# Reshaping a minibinder against a bacterial motility repressor

The surface covered by this 68-residue minibinder combined short helices with neighbouring loops. It belonged to a DNA-binding transcriptional repressor of flagellar, motility and chemotaxis genes from Phyllobacteriaceae, possibly represented by a single domain.

Target sequence: MNAPLNHPLPLLDLDVLRTFVAIAETGSFTTAANAVFRTPSAVSMQIKKLEDILGRSVFARDARSVTLTTDGEMLLGYARRLLSINREVVSKFIIPDIVGVVRLGSPDDYGERVLHMS

Starting binder: DEEFLKFSEAIIERFLLLAMNFDFFSEEILEALDALDEATDFEQLEEASDKFMEVFEEAKRRRRRRSN

Structure prediction before any mutation:
């Protein structure tokens, strides 16, 4: 093993991936910044650092609007999966304990009750 | 006030895209973007926009001098 195996692959920051997904889905850095409670300057630096880590642009240069690159489209798929797993994990600890009756149904199914313990 | 917010967001978006397109992320550029975001009226927004363009154009001049 003569390769530089002492340089593990970098870890992507889930906060940064959340910002990236917000920009991609809203089509706007300022809208995304509001959604993640950061300034536009801060979200732009998050994206710059992400692109520096990946060595690839995820948003097109020379565009007049927010446009994903091919690499950006690929990252979007992975970012959504990673954020979904993160949400699942966190929900095991932060969602209040289930103590008692859990109601099954949609918003329109108010009059029926089903006892469901988890 | 909604009209001001829409206009300021459009300006910030444009300047942010310019910074990204040229890869200009100096402290001065980031401070200018913050000033745009902090503006609460058209006069403050105009002043912040002028400052951004000043810093941006200076960064462009410095890049051209290094390239020559």

The binder's first helix lay across the target's Phe29, Pro40 and Ile47, its connecting loop met target Lys48, and its second helix touched target Ser41 and Met45. All structures and binding effects here were computed, not measured. Each round changed the best binder so far, called the reference; substituted residues are always the binder's, and their contact partners the target's.

## Round 1: Leu17Met

The binder was changed by Leu17Met, with no net effect on predicted binding. Methionine kept leucine's contact with target Phe29 but lost Ser65, and binder Glu9 lost its hydrogen bond to Asn34. The reference stayed.

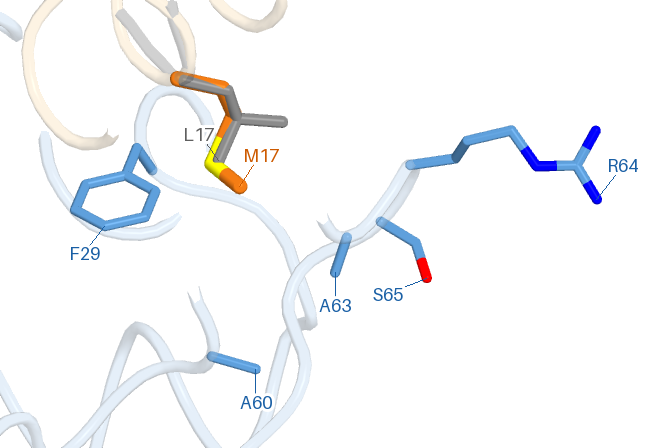
Leu17Met near target Phe29 and Ser65, with the old side chain gray, the new one orange and target residues blue. Throughout, dashed lines are the polar contacts of just the one model drawn; the description keeps to bonds found in a majority of the models.

## Round 2: Met20Leu

Met20Leu seemed to hurt predicted binding and was dropped. Leucine retained target Phe29 and the backbone hydrogen bond to Arg61, but traded Ile47 for packing against Phe59 and Arg61. Losing Ile47 may have been the cost.

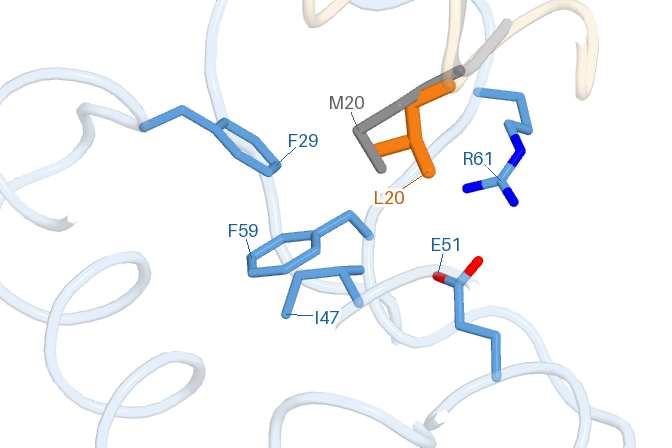
Met20Leu beside target Phe29, Ile47, Phe59 and Arg61.

## Round 3: Asp34Glu

The Asp34Glu variant was expected to bind less tightly than the reference and was discarded. The second helix's aspartate had hydrogen-bonded to target Ser41, which glutamate only grazed. Binder Asp37 took over that bonding, apparently without compensating.

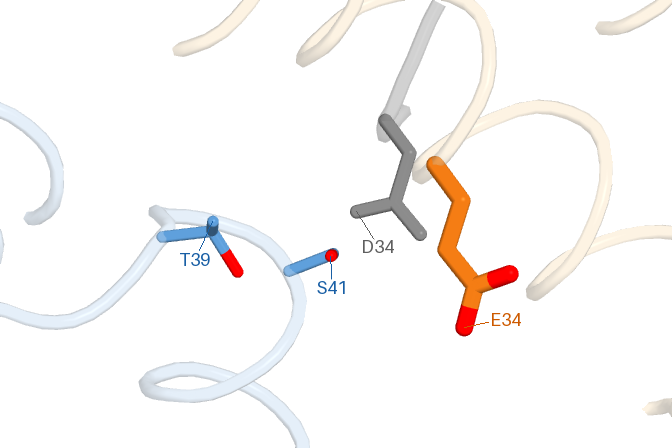
Asp34Glu beside target Thr39 and Ser41.

## Round 4: Glu13Arg + Asp23Glu

Glu13Arg + Asp23Glu severely impaired predicted binding, leaving no reliable placement, and was rejected. Binder Glu13 had hydrogen-bonded to the target backbone at Phe29 and Thr30, while Asp23 formed a salt bridge with Lys48. Arginine cannot replace a carboxylate as an acceptor, making it the likelier, though unproven, culprit.

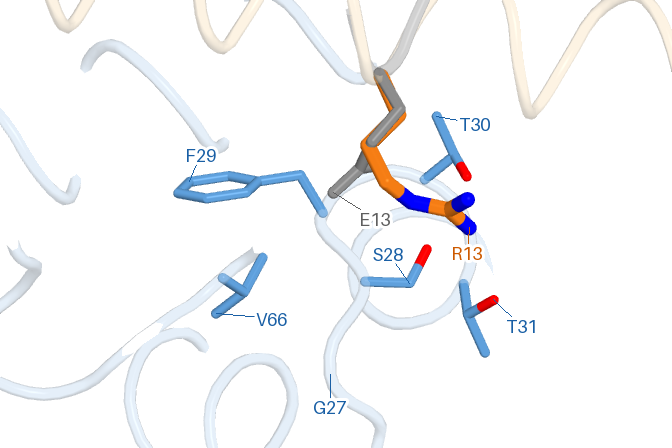
Glu13Arg near target Ser28, Phe29 and Thr30, with the variant laid onto the earlier design's pose.

## Round 5: Leu30Pro + Leu33Ala

Leu30Pro + Leu33Ala looked very damaging in the model, which found no dependable arrangement, so the reference stood. These leucines had covered target Met45 and Ser41, respectively. Proline could have disrupted the second helix, while alanine offered less packing surface.

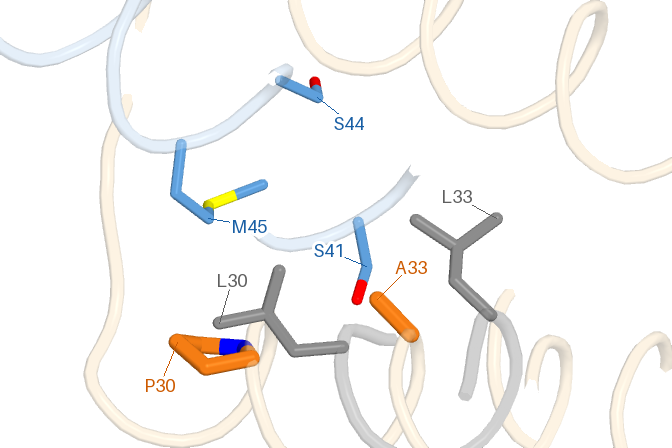
Leu30Pro + Leu33Ala opposite target Ser41, Ser44 and Met45.

## Round 6: Leu16Ile + Met20Leu

The Leu16Ile + Met20Leu variant was predicted to bind more tightly and became the reference. Isoleucine kept leucine's partners, target Phe29, Pro40 and Ser44. Binder Leu20 held Phe29 and Ile47 and added Lys48, though without the backbone bond to Arg61. Since Met20Leu alone had hurt, isoleucine's branching probably improved the fit, directly or by repositioning Leu20.

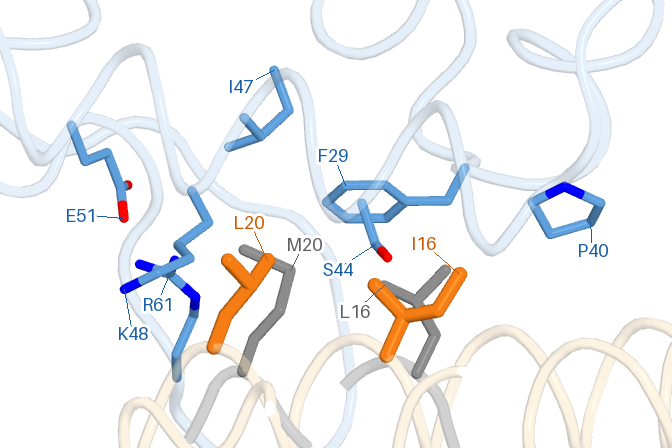
Leu16Ile + Met20Leu against target Phe29, Pro40, Ser44 and Ile47.

## Round 7: Leu20Trp + Asp34Ser

Leu20Trp + Asp34Ser brought a large predicted impairment and was discarded. Tryptophan reached further, to target Glu51, Phe59 and Arg61, but serine lost the Ser41 hydrogen bond. Binder Ile16, Phe25 and Leu33 each lost packing, suggesting that the bulky ring displaced the binder.

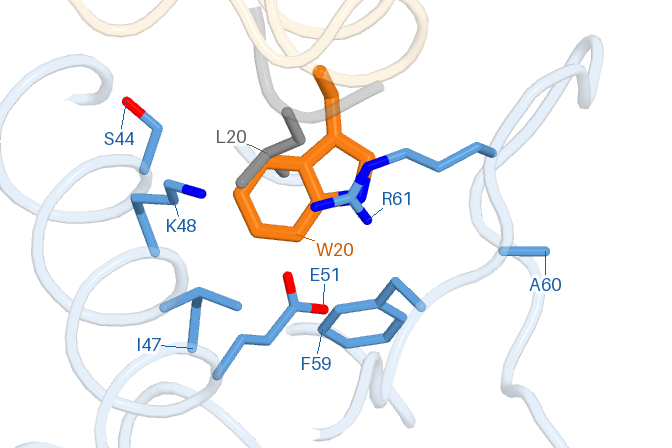
Leu20Trp among target Ile47, Lys48, Glu51, Phe59 and Arg61.

## Round 8: Leu20Val + Leu30Tyr

Leu20Val + Leu30Tyr appeared to weaken modelled binding and was not kept. The shorter valine gained target Arg61 but lost Ile47 and Lys48. Tyrosine added Ser44 and a backbone bond to Ser41, while binder Phe25 lost Met45, perhaps through crowding.

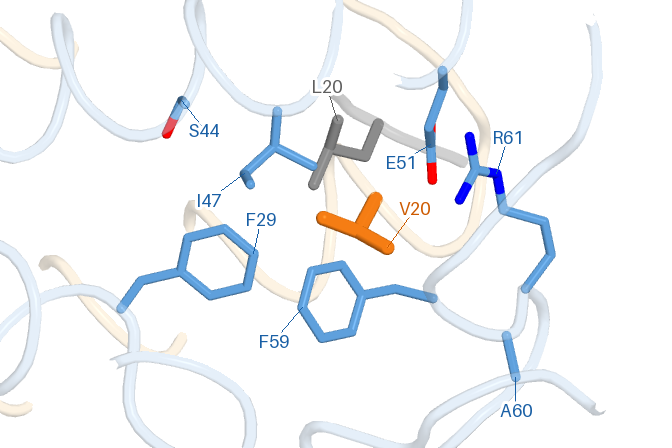
Leu20Val near target Phe29, Ile47 and Arg61.

## Round 9: Glu13Leu + Leu17Val

The Glu13Leu + Leu17Val variant was expected to hold the target less tightly, so the reference remained. Leucine packed against target Phe29, Ser65 and Val66, and valine shifted from Ser65 to Arg61 and Ala63. These contacts probably could not replace glutamate's hydrogen bonds to the target backbone.

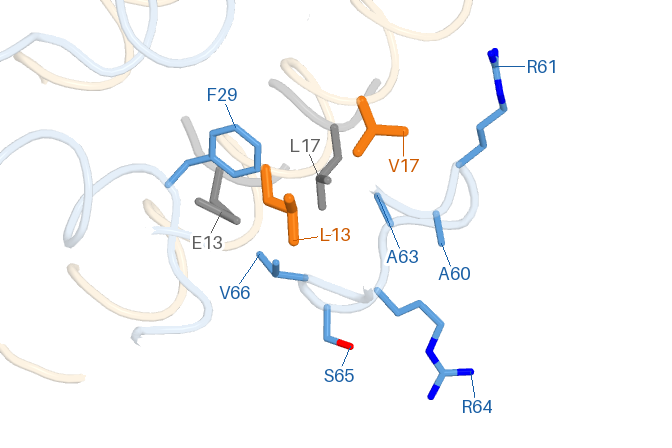
Glu13Leu + Leu17Val beside target Phe29, Arg61, Ser65 and Val66.

## Round 10: Leu20Trp + Asp34Ala

With Leu20Trp + Asp34Ala, predicted binding fell sharply, and the pair was dropped. Tryptophan again spread toward target Glu51 and Phe59, while alanine could not hydrogen-bond to Ser41. Both tryptophan variants lacked binder Asp34, so the two effects remained entangled.

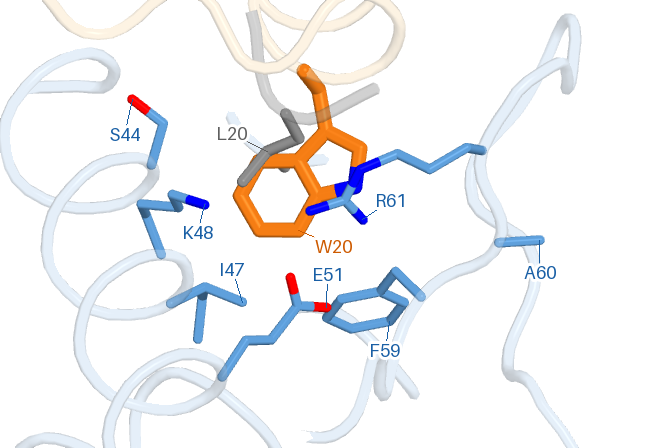
Leu20Trp beside target Ile47, Glu51, Phe59 and Arg61.

## Round 11: Arg14Leu + Ile16Ser + Leu20Phe + Asn21Gln

Arg14Leu + Ile16Ser + Leu20Phe + Asn21Gln looked far worse computationally, gave no trustworthy complex and was rejected. Binder Arg14 had hydrogen-bonded to the target's Ala63 backbone, Asn21 had touched Arg61, and Ile16 and Leu20 had covered Phe29. Small, polar serine plausibly undermined that hydrophobic centre, but no single cause was isolated.

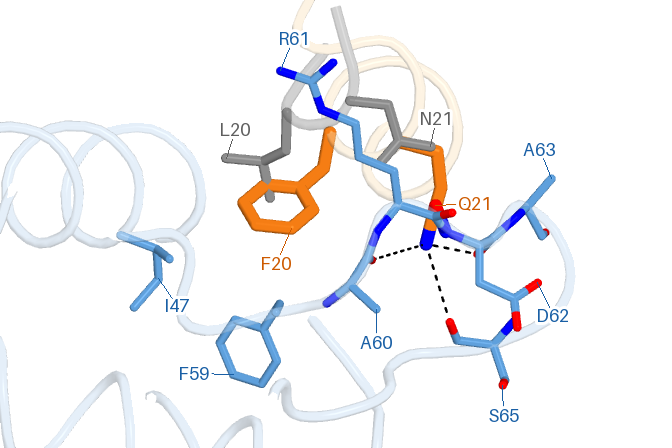
Leu20Phe + Asn21Gln near target Ile47, Phe59 and Arg61.

## Round 12: Phe25Tyr

Taken alone, Phe25Tyr was predicted to loosen binding and was discarded. The loop's ring kept target Ser44, Met45 and Lys48 and added a hydrogen bond to Ser44. The contacts did not explain the loss, though stripping water from a hydroxyl can cost more than its bond repays.

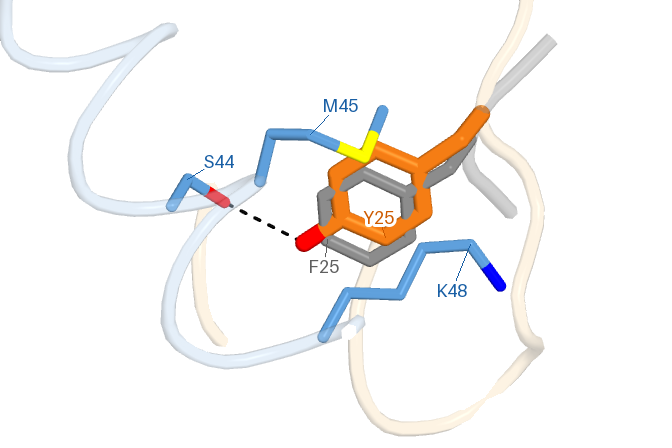
Phe25Tyr against target Ser44, Met45 and Lys48.

## Round 13: Glu13Asp

Glu13Asp enhanced predicted binding and joined the reference. Aspartate preserved the bonds to the target's Phe29 and Thr30 backbone and added hydrogen bonds to the Ser28 and Thr30 side chains. The shorter acid apparently sat better at the start of this target helix, where backbone NH groups need acceptors.

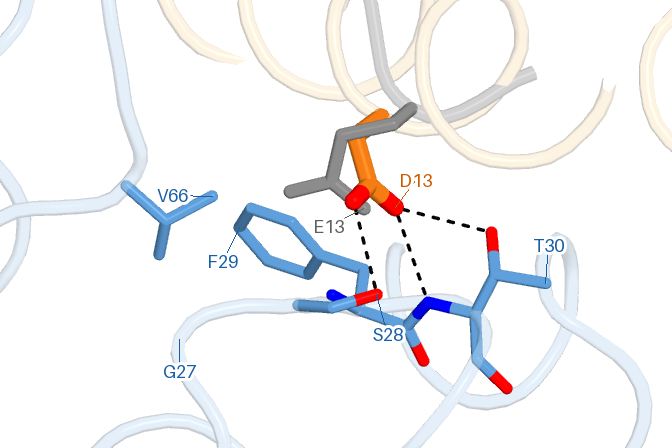
Glu13Asp beside target Ser28, Phe29 and Thr30.

## Round 14: Ile16Leu

Ile16Leu seemed to hurt predicted binding greatly, so isoleucine stayed. Leucine still touched target Phe29 and Pro40 but lost Ser44. Because the two residues are isomers, the result pointed to shape rather than size or hydrophobicity.

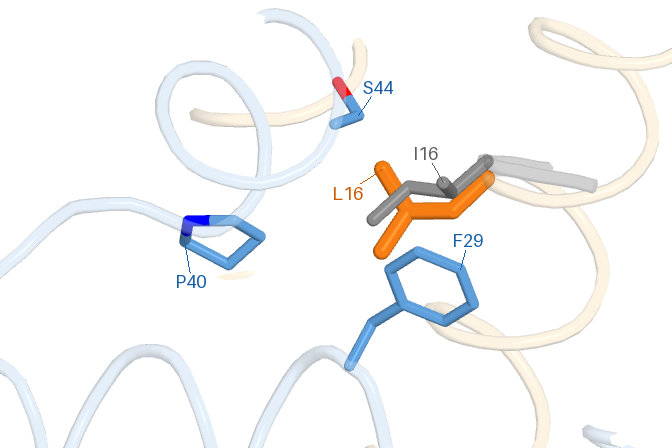
Ile16Leu against target Phe29, Pro40 and Ser44.

## Round 15: Ala19Met + Asp41Thr

The Ala19Met + Asp41Thr variant was expected to bind more tightly and became the reference. Neither original residue had steadily touched the target. Methionine merely brushed target Ser44, and binder Thr41, in a loop, made no steady contact, leaving the gain unexplained.

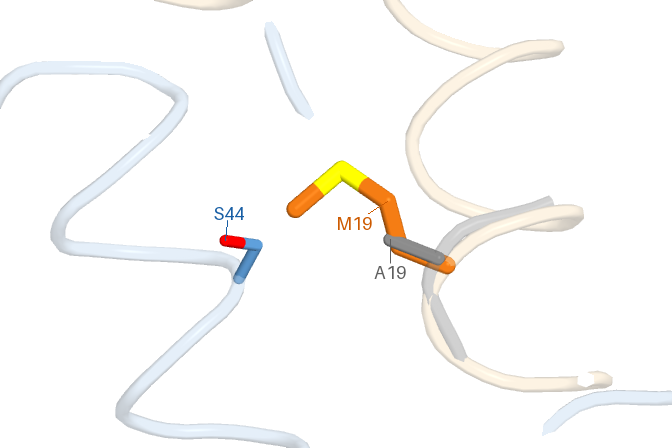
Ala19Met near target Ser44.

## Round 16: Glu9Ala + Leu17Met + Asn21Glu + Leu36Val

Glu9Ala + Leu17Met + Asn21Glu + Leu36Val improved modelled binding, and all were carried forward. Alanine kept target Thr30 but gave up Ser28 and a hydrogen bond to Thr31. Methionine moved from Phe29 to Ser65 and Val66, and glutamate kept Arg61 while adding the like-charged Asp62. Binder Val36 had no steady partner. Broader coverage of the target loop may have helped, but no substitution could be credited alone.

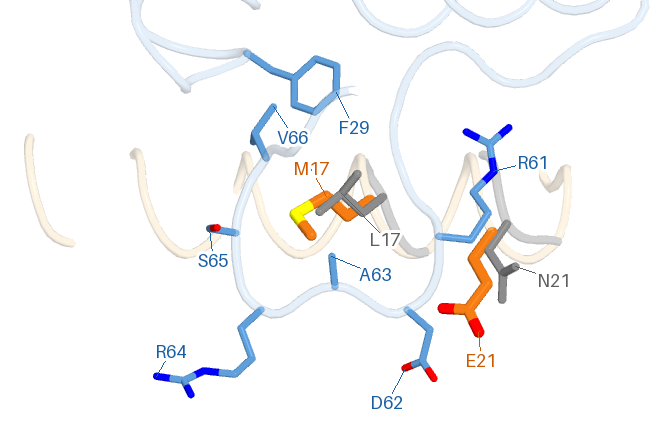
Leu17Met + Asn21Glu along target Arg61, Asp62, Ser65 and Val66.

## Round 17: Ala9Gln + Leu20Glu + Leu30Thr + Leu33Tyr

Ala9Gln + Leu20Glu + Leu30Thr + Leu33Tyr appeared severely harmful to predicted binding, with no convincing docking, and was rejected. The replaced residues had packed against target Thr30, Phe29, Ile47, Met45 and Ser41. Putting a charge against hydrophobic Phe29 and Ile47 was one plausible cause.

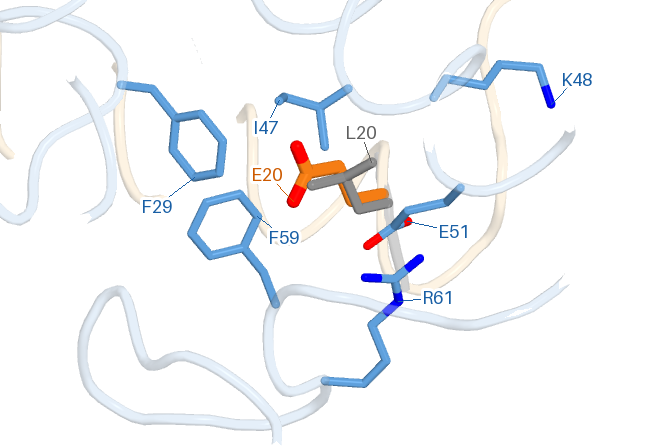
Leu20Glu near target Phe29, Ile47 and Glu51, with the variant laid onto the earlier design's pose.

## Round 18: Asp34Glu

This time the Asp34Glu variant was predicted to bind about as tightly as the reference, which stayed. Unlike in round 3, glutamate preserved the hydrogen bond to target Ser41, suggesting that the bond mattered more than side-chain length.

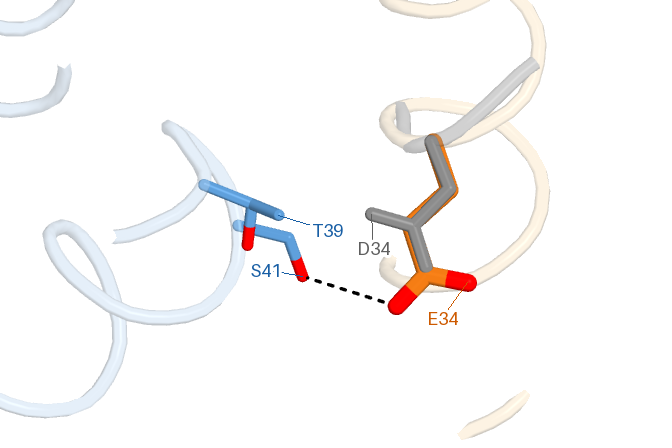
Asp34Glu next to target Thr39 and Ser41.

## The resulting design

The best design came from round 16, with a confidently modelled interface and far better predicted binding than the start. It carried Glu9Ala + Glu13Asp + Leu16Ile + Leu17Met + Ala19Met + Met20Leu + Asn21Glu + Leu36Val + Asp41Thr.

Final binder: DEEFLKFSAAIIDRFIMLMLEFDFFSEEILEALDAVDEATTFEQLEEASDKFMEVFEEAKRRRRRRSN

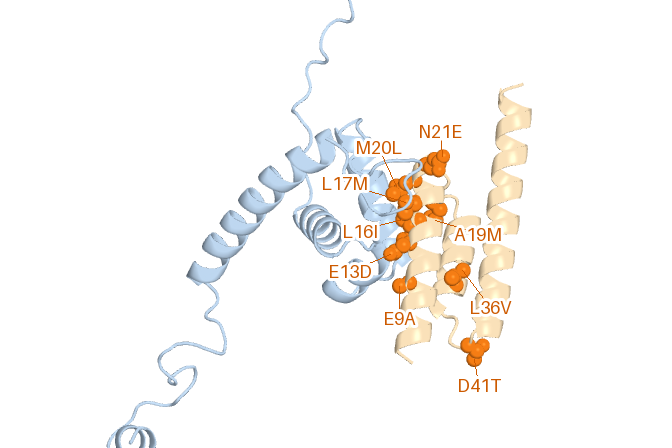
The final complex, with the target pale blue, the binder pale orange and side chains differing from the start as orange spheres.

## What this target wants from a binder

The predictions favored a short acid at binder position 13, bonding to target Ser28, Phe29 and Thr30, beside a closely fitted hydrophobic centre. That centre used isoleucine at binder position 16 against Phe29, Pro40 and Ser44, paired with leucine at 20 against Phe29 and Ile47.

Around it, the favored binder kept Phe25 over target Ser44, Met45 and Lys48, Leu30 on Met45, Leu33 on Ser41, and acids at 23 and 34 for Lys48 and Ser41, respectively.

The clearest things to avoid were leucine in place of binder Ile16 and tyrosine at 25. Variants removing the acid at 13 or 34, putting aromatic, small or charged residues at 20, or replacing the second helix's contacting leucines were also disfavored, though always alongside other substitutions. Extra contacts alone did not ensure better predicted binding.